Designing a nanobody against a Rhizobium AsnC family regulator

The site on this AsnC family transcriptional regulator from Rhizobium poses a mixed chemical problem. A helix displays acidic side chains among tyrosines, and a strand lies nearby, so a binder must accommodate charges, aromatic rings and polar backbone together.

Target: MHPIFVQLQCAPGKTYEVADAVYQTELVSELYSTSGEYDLMLKVYIQEGQDIGKFINDNIANIPGIVRSLTTLTFKAF

Starting nanobody: QVQLVESGGGSVQPGESLRLSCQASGRALRDFFMAWYRQAPGKQRELVARILINGVTVYGDSAWGRFTISRDNTRNTVYLQMTSLNVEDTAVYYCNGILMDGGVLRRSGDYWGRGTQVTVSS

Here is the predicted structure of the unmutated complex.
Amino acid sequence: MHPIFVQLQCAPGKTYEVADAVYQTELVSELYSTSGEYDLMLKVYIQEGQDIGKFINDNIANIPGIVRSLTTLTFKAF
Amino acid sequence: QVQLVESGGGSVQPGESLRLSCQASGRALRDFFMAWYRQAPGKQRELVARILINGVTVYGDSAWGRFTISRDNTRNTVYLQMTSLNVEDTAVYYCNGILMDGGVLRRSGDYWGRGTQVTVSS
Repeated sequence: MHPIFVQLQCAPGKTYEVADAVYQTELVSELYSTSGEYDLMLKVYIQEGQDIGKFINDNIANIPGIVRSLTTLTFKAF
Repeated sequence: QVQLVESGGGSVQPGESLRLSCQASGRALRDFFMAWYRQAPGKQRELVARILINGVTVYGDSAWGRFTISRDNTRNTVYLQMTSLNVEDTAVYYCNGILMDGGVLRRSGDYWGRGTQVTVSS
């Protein structure tokens, strides 16, 4: 298993609701409140060979209050 | 150190009311996503109610319309007001808190009380 990072932009006033819904999936190891263009940063561990696009679409993208997302893949830690 | 302690459980008859309390210590309640869960013998733990840091509430299907979660940050206490109780509400009720520490939610910030028994029988 290795981490990927997902940033979420939330609808105005919905950041806590999105944070709660995302955290309750139990798929996210850490969730950060962030400044700038995005409101939340998720650290998610994935299994080798897992379909990342399907994972995000099935578990994250359909949560109400998310305006857009950005997934950052990782290849190895330094 | 963070501790959550439930109280207010007991035995009641169908149709009666109870108020459960959860006292937090070690950190201010305003820093937590708080919830009540319950577990009846032989069943999986289920959500009863959640109250978010901004005060938004979420209710599980079993609690809809009968139970109310609220918080009092000055007493560092979360409440579950239960009305119209029936025998299916018999369970151990657990207080849960998820600490938002420095803008971060981590699994090490998940806290549980030991539970309080609610028994509804005629």

All structures and binding effects here come from computation, not experiment. Numbering runs sequentially along each chain, without an antibody scheme. Substitutions are always in the binder, whose binding loops are CDR1, CDR2 and CDR3. Each variant is built on and compared with the template, the best design so far.

Variant 1. In R50K+G103Y+R106G, R50 of CDR2 starts out salt-bridged to target D20 and packed against D20 and Q24. In CDR3, G103 pairs backbones with target S33, while R106 salt-bridges target E30 and hydrogen-bonds to Y23 through its backbone. Is this bad news for predicted binding? Result: Yes, very bad. No reliable pose emerges. Glycine cannot keep the E30 salt bridge, a plausible cost, though any of the substitutions could contribute.

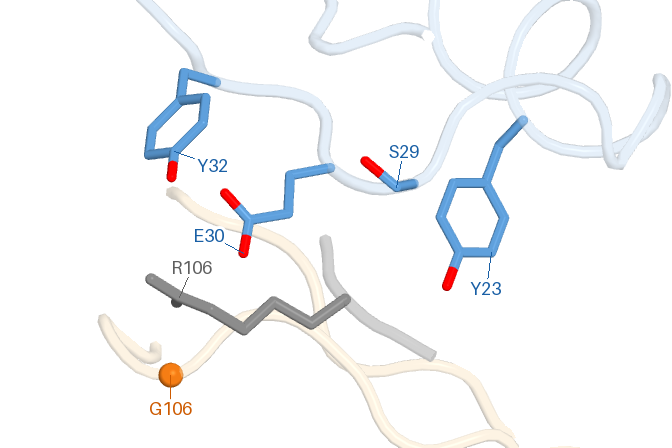
R106G, overlaid on the earlier pose near target Y23 and E30, with the old side chain gray, the new residue orange and the target blue. Each close-up shows one of several predicted models, with close polar atoms joined by dashes; the description keeps to bonds found in a majority of the models.

Variant 2. M100I+R106K+R107L alters CDR3, where M100 grazes target Y16 and S33, R106 pairs with E30, and R107 packs against and hydrogen-bonds to Y23. Does predicted binding improve or worsen? Result: It worsens greatly, and the binder cannot be placed with confidence. Lysine has less reach than arginine and leucine has no polar tip, so the loop's polar contacts may suffer.

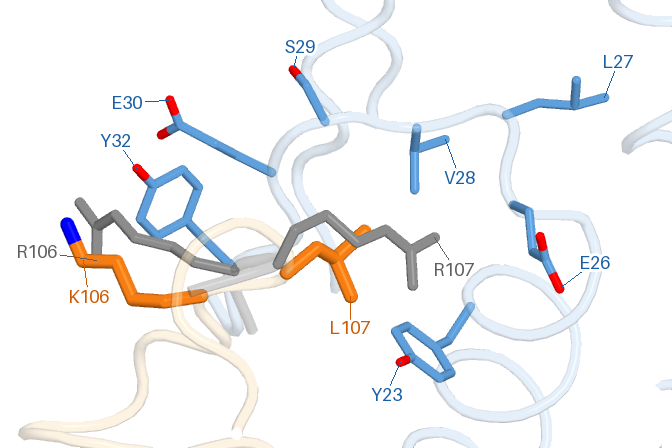
R107L and R106K near target Y23, V28 and E30.

Variant 3. R50V+N54D+L105T replaces the partner of target D20, a CDR2 asparagine resting on target Y16, and a CDR3 leucine that packs against target Y23 and L31 while pairing backbones with L31. Quick check on the prediction: gain, loss or wash? Result: A large loss, with no dependable pose. Removing both a salt bridge and hydrophobic bulk could explain it.

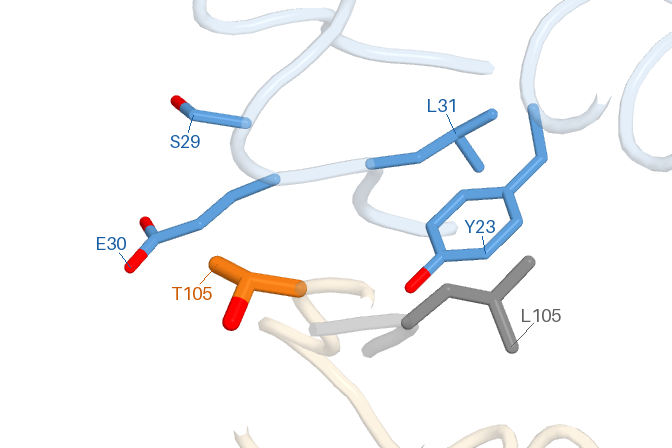
L105T, overlaid on the earlier pose near target Y23 and L31.

Variant 4. L52Q changes a CDR2 leucine lying against target E17 and D20. Say whether it hurts or helps modelled binding. Result: It hurts badly, leaving the pose uncertain. Although its neighbors are acidic, leucine probably covers their nonpolar stems, a job that polar glutamine does less well.

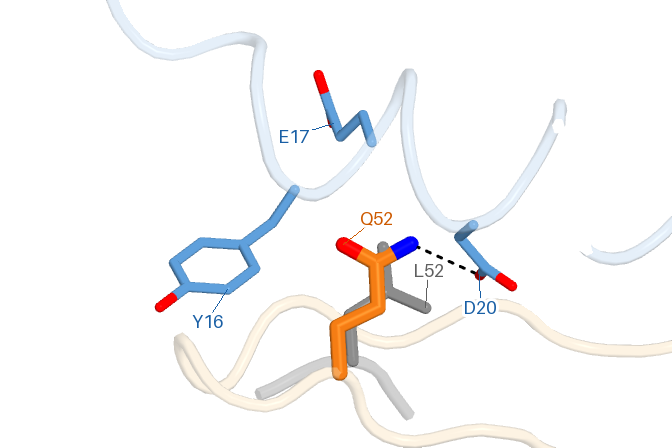
L52Q near target Y16, E17 and D20.

Variant 5. R107K replaces an arginine that packs against target Y23 and hydrogen-bonds to it through both backbone and side chain. Is the variant predicted to bind more tightly or more loosely than the template? Result: Neither; it does about as well, and the template stays. K107 retains only the backbone hydrogen bond, suggesting that arginine's extra contacts are dispensable, at least when another long, positive residue stands in.

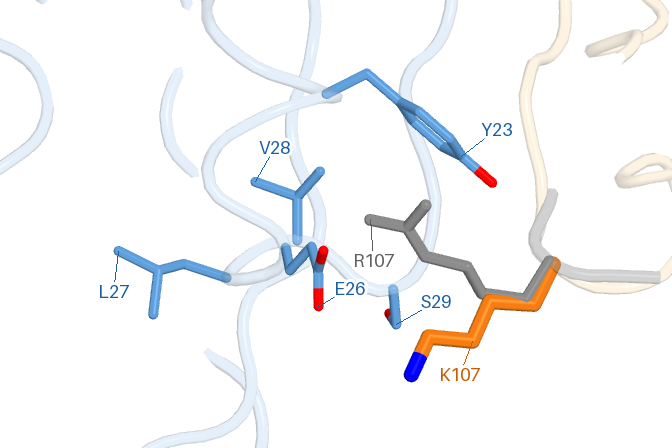
R107K near target Y23 and V28.

Variant 6. L105Y puts an aromatic ring where leucine meets target Y23 and L31. Is that bad news for computed binding? Result: Yes, severely so, and no convincing pose remains. Tyrosine may be too bulky for this spot, disturbing the backbone pairing with L31 as well as the packing.

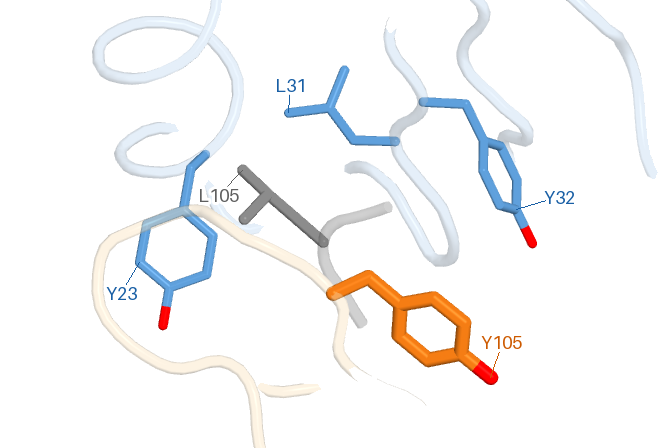
L105Y near target Y23, L31 and Y32.

Variant 7. F33R+I98T+L105T changes F33 of CDR1, which lies against target Y16 and D20, along with I98 of CDR3 on target Y23 and L105 on Y23 and L31. Can you tell whether predicted binding improves or worsens? Result: It worsens sharply, without a credible pose. Making all these nonpolar residues polar probably strips the target's tyrosines of their cover.

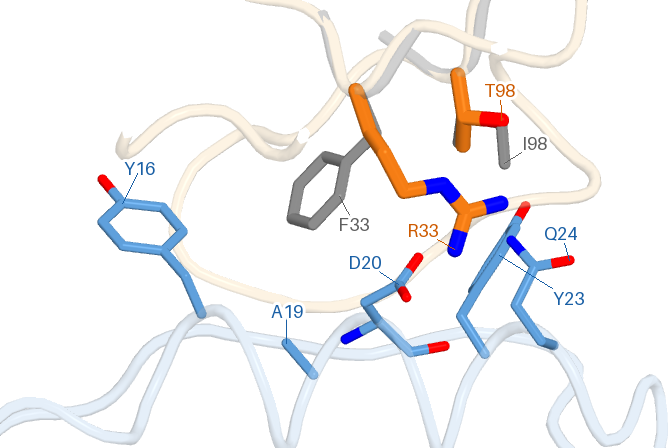
F33R and I98T, overlaid on the earlier pose near target Y16, D20 and Y23.

Variant 8. F33Y+R50L+I53L involves F33 on target Y16 and D20, the R50 salt bridge to D20, and I53 of CDR2 on Y16. Is the modelled effect a gain, loss or wash? Result: A heavy loss, and the placement is unreliable. Leucine at 50 cannot balance the charge of D20, a likely cost, but the subtler substitutions may also matter.

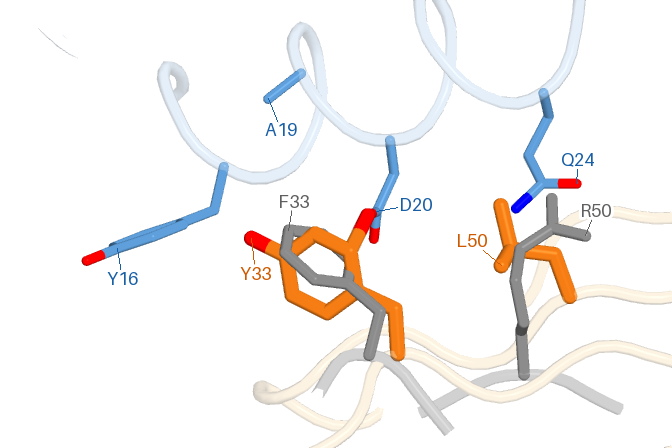
F33Y and R50L near target Y16, D20 and Q24.

Variant 9. In L52Y+V56G+V104I, the original L52 touches target E17 and D20, V56 of CDR2 touches E17, and V104 of CDR3 touches Y32. Say whether this hurts or helps predicted binding. Result: It hurts greatly, and no trustworthy complex forms in the model. Tyrosine might crowd the helix while glycine gives up packing on E17; their effects cannot be separated from that of V104I.

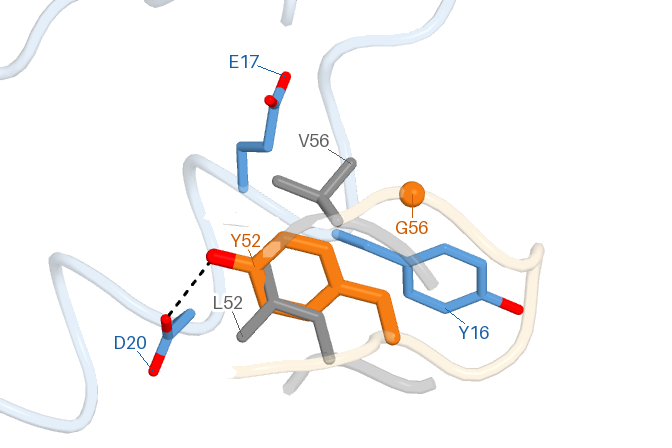
L52Y and V56G near target E17 and D20.

Variant 10. N54D+V58K+G109N changes N54, on target Y16, plus V58 of CDR2 and G109 of CDR3, neither in steady contact with the target. Is binding expected to be tighter or looser? Result: Tighter, and this becomes the template. D54 still rests on Y16, N109 makes no lasting contact, and K58 forms a salt bridge with target D20. Another positive partner for that acid is a plausible explanation, although V58K is not tested alone.

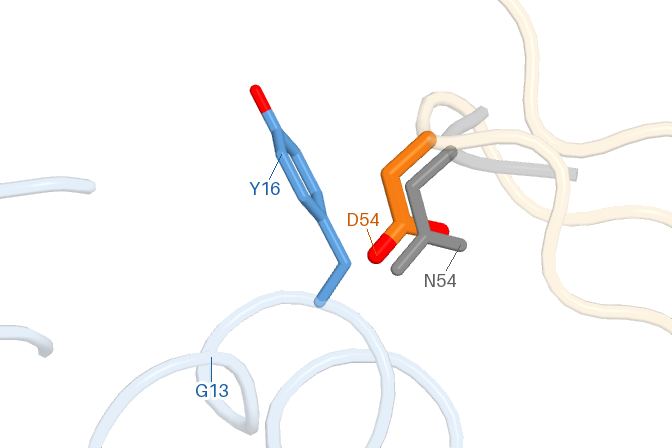
N54D near target G13 and Y16.

Variant 11. K58Y+G103L+R107H alters the new partner of target D20, the glycine paired with target S33, and R107, which now hydrogen-bonds to the backbone of target V28 as well as engaging Y23. Is this bad news for predicted binding? Result: Yes, by a wide margin. Y58 merely brushes D20, L103 keeps the S33 backbone bond, and H107 holds Y23 but not V28. The missing salt bridge may account for much of the decline.

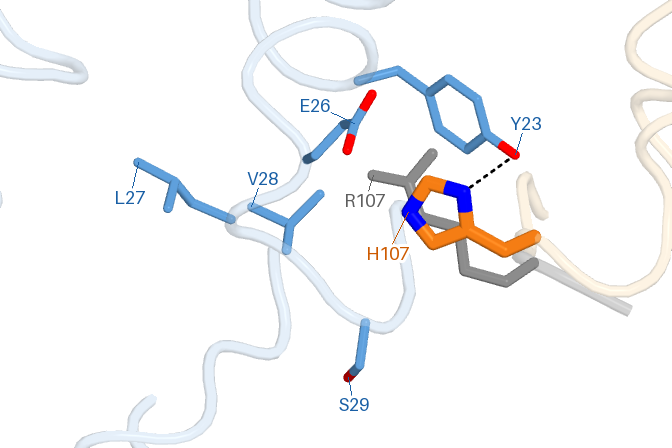
R107H near target Y23 and V28.

Variant 12. R50K+K58H+G103L changes both residues salt-bridged to target D20, with R50 also touching Q24, and the glycine opposite target S33. Does computed binding improve or worsen? Result: It worsens greatly. K50 keeps its salt bridge but leaves Q24, H58 only grazes target E17, and L103 adds packing to its S33 bond. Elsewhere, binder R107 loses hydrogen bonds to target Y23 and V28, and binder D110 loses its bond to Y23. Weaker pairing with D20 and a shifted CDR3 may both contribute.

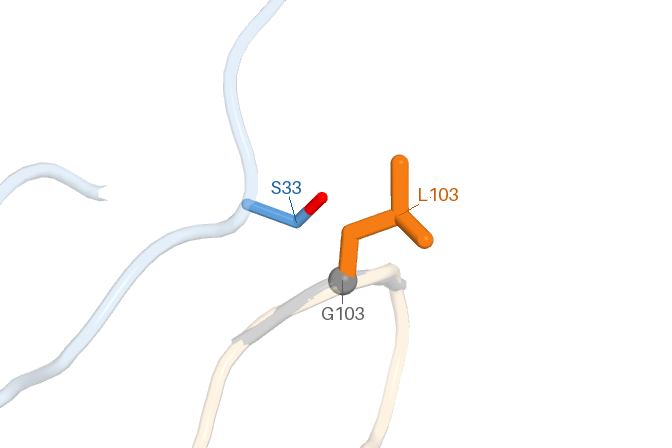
G103L beside target S33.

Variant 13. V56E+K58N+R107V replaces the valine on target E17, the lysine paired with D20, and the arginine engaging Y23 and V28. Is the prediction a gain, loss or wash? Result: A large loss, with the pose in doubt. Adding an acid beside E17 while removing positive charges probably makes the binder a poor match for this acidic surface.

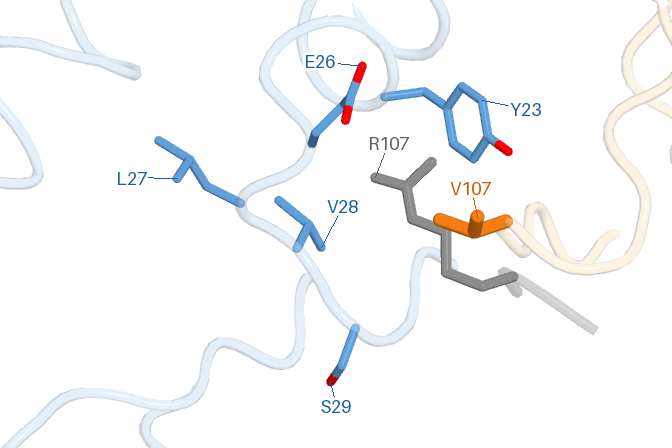
R107V near target Y23 and V28.

Variant 14. D31F+D54N+M100L changes D31 of CDR1, which has no steady target contact, restores asparagine against target Y16, and replaces the methionine skimming target Y16 and S33. Say whether this hurts or helps modelled binding. Result: It helps, and the template takes up all three. F31 makes no stable contact, N54 packs on Y16, and L100 just brushes Y16. These contacts do not explain the gain, though shedding negative charge near an acidic target might.

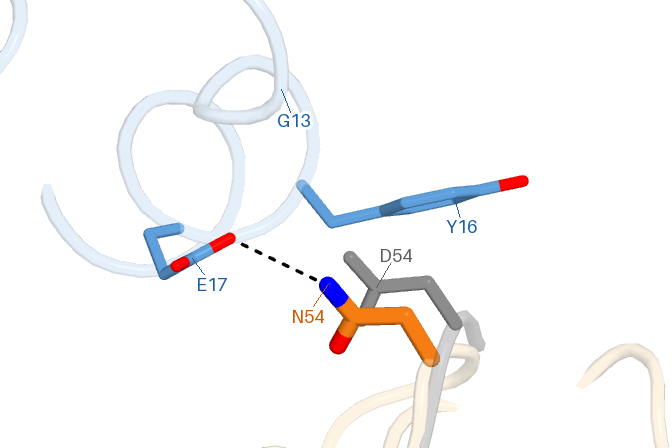
D54N near target G13, Y16 and E17.

Variant 15. F33H+L105V+R107Y affects F33 on target Y16 and D20, L105 on Y23 and L31, and R107 on Y23 and V28. Is predicted binding tighter or looser than the template's? Result: Far looser, with no well-defined pose. Histidine is more polar than phenylalanine and valine shorter than leucine, so packing may suffer at both target tyrosines; R107Y could add to the cost.

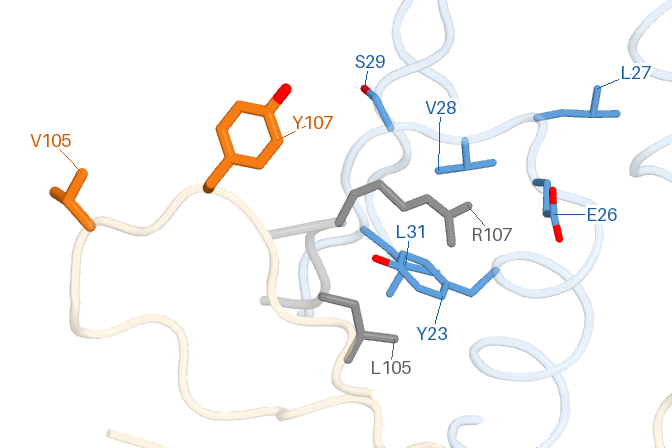
L105V and R107Y, overlaid on the earlier pose near target Y23, V28 and L31.

Variant 16. I98W enlarges a CDR3 residue that touches target Y23. Is it bad news for predicted binding? Result: No, it is good news, and W98 joins the template. Tryptophan packs against target D20, Y23 and Q24, while binder R50 shifts its packing from Q24 to D20. The broad ring probably fills space along the helix that isoleucine leaves open.

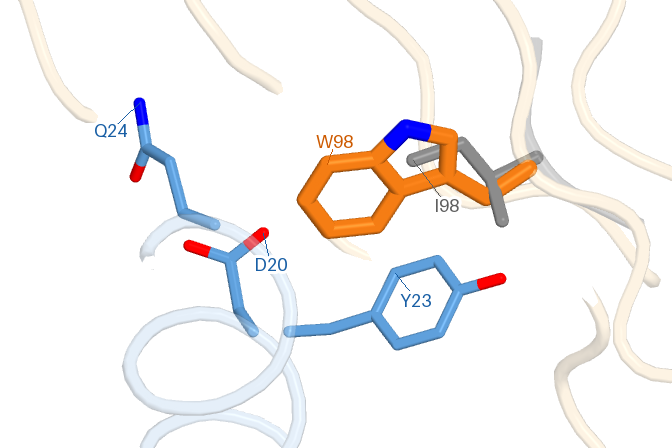
I98W near target D20, Y23 and Q24.

Variant 17. L52Y+N54G+R107Y replaces L52 on target E17 and D20, N54 on Y16, and R107 on Y23 and V28. Can you tell whether modelled binding improves or worsens? Result: It worsens greatly, and the binder's position is unresolved. The new rings may fit poorly, and glycine offers Y16 no side chain, but no single cause is isolated.

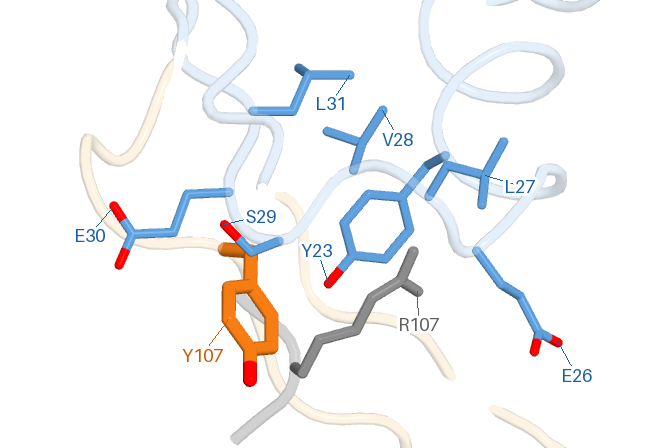
R107Y, overlaid on the earlier pose near target Y23 and V28.

Variant 18. L52F+G103N+R106K changes the leucine against target E17 and D20, the glycine paired with S33, and the arginine bridging to E30. Is the computed effect a gain, loss or wash? Result: A large loss, lacking a reliable pose. Phenylalanine is nonpolar, so position 52 may need leucine's shape too, although either CDR3 substitution could be responsible.

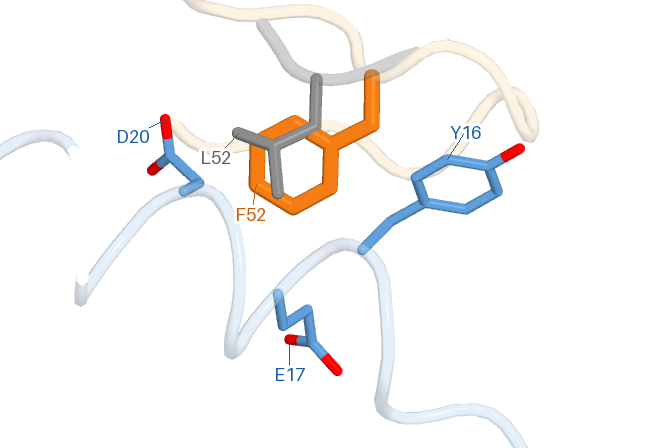
L52F near target Y16, E17 and D20.

The best design is variant 16, which carries D31F+V58K+I98W+M100L+G109N relative to the start. It is predicted to bind far better, with a confidently modelled interface.

Final nanobody: QVQLVESGGGSVQPGESLRLSCQASGRALRFFFMAWYRQAPGKQRELVARILINGVTKYGDSAWGRFTISRDNTRNTVYLQMTSLNVEDTAVYYCNGWLLDGGVLRRSNDYWGRGTQVTVSS

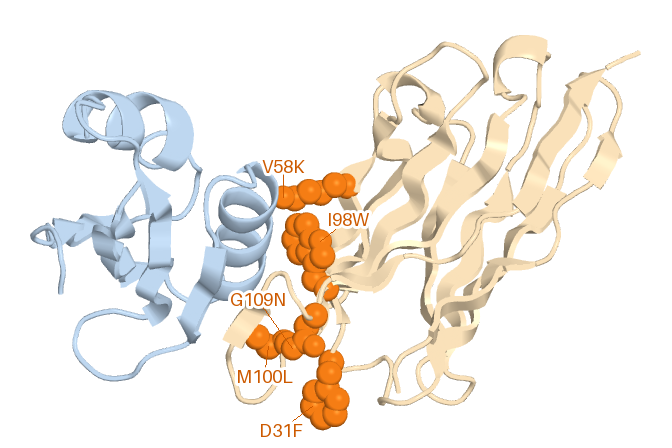
The final complex, with the target pale blue, the binder pale orange and side chains that differ from the start as orange spheres.

Along the target's helix, the predictions favor positive charge and close packing. Binder R50 and K58 pair with target D20, F33, I53 and N54 cover Y16, and L52 and V56 lie against E17. A broad aromatic residue at binder position 98 spans target D20, Y23 and Q24, the only gain traceable to a single substitution.

Along the strand, they favor keeping the CDR3 arrangement: binder G103 and L105 pair backbones with target S33 and L31, V104 covers Y32, and R106 salt-bridges E30. Binder L105, R107 and D110 also hold target Y23, with lysine an acceptable substitute at 107.

The clearest things to avoid are glutamine at binder position 52 and tyrosine at 105, each predicted to be very costly alone. Removing the positive partners of target D20 or E30, or making the nonpolar contacts smaller or more polar, also looks unfavorable, though that evidence comes from combined substitutions.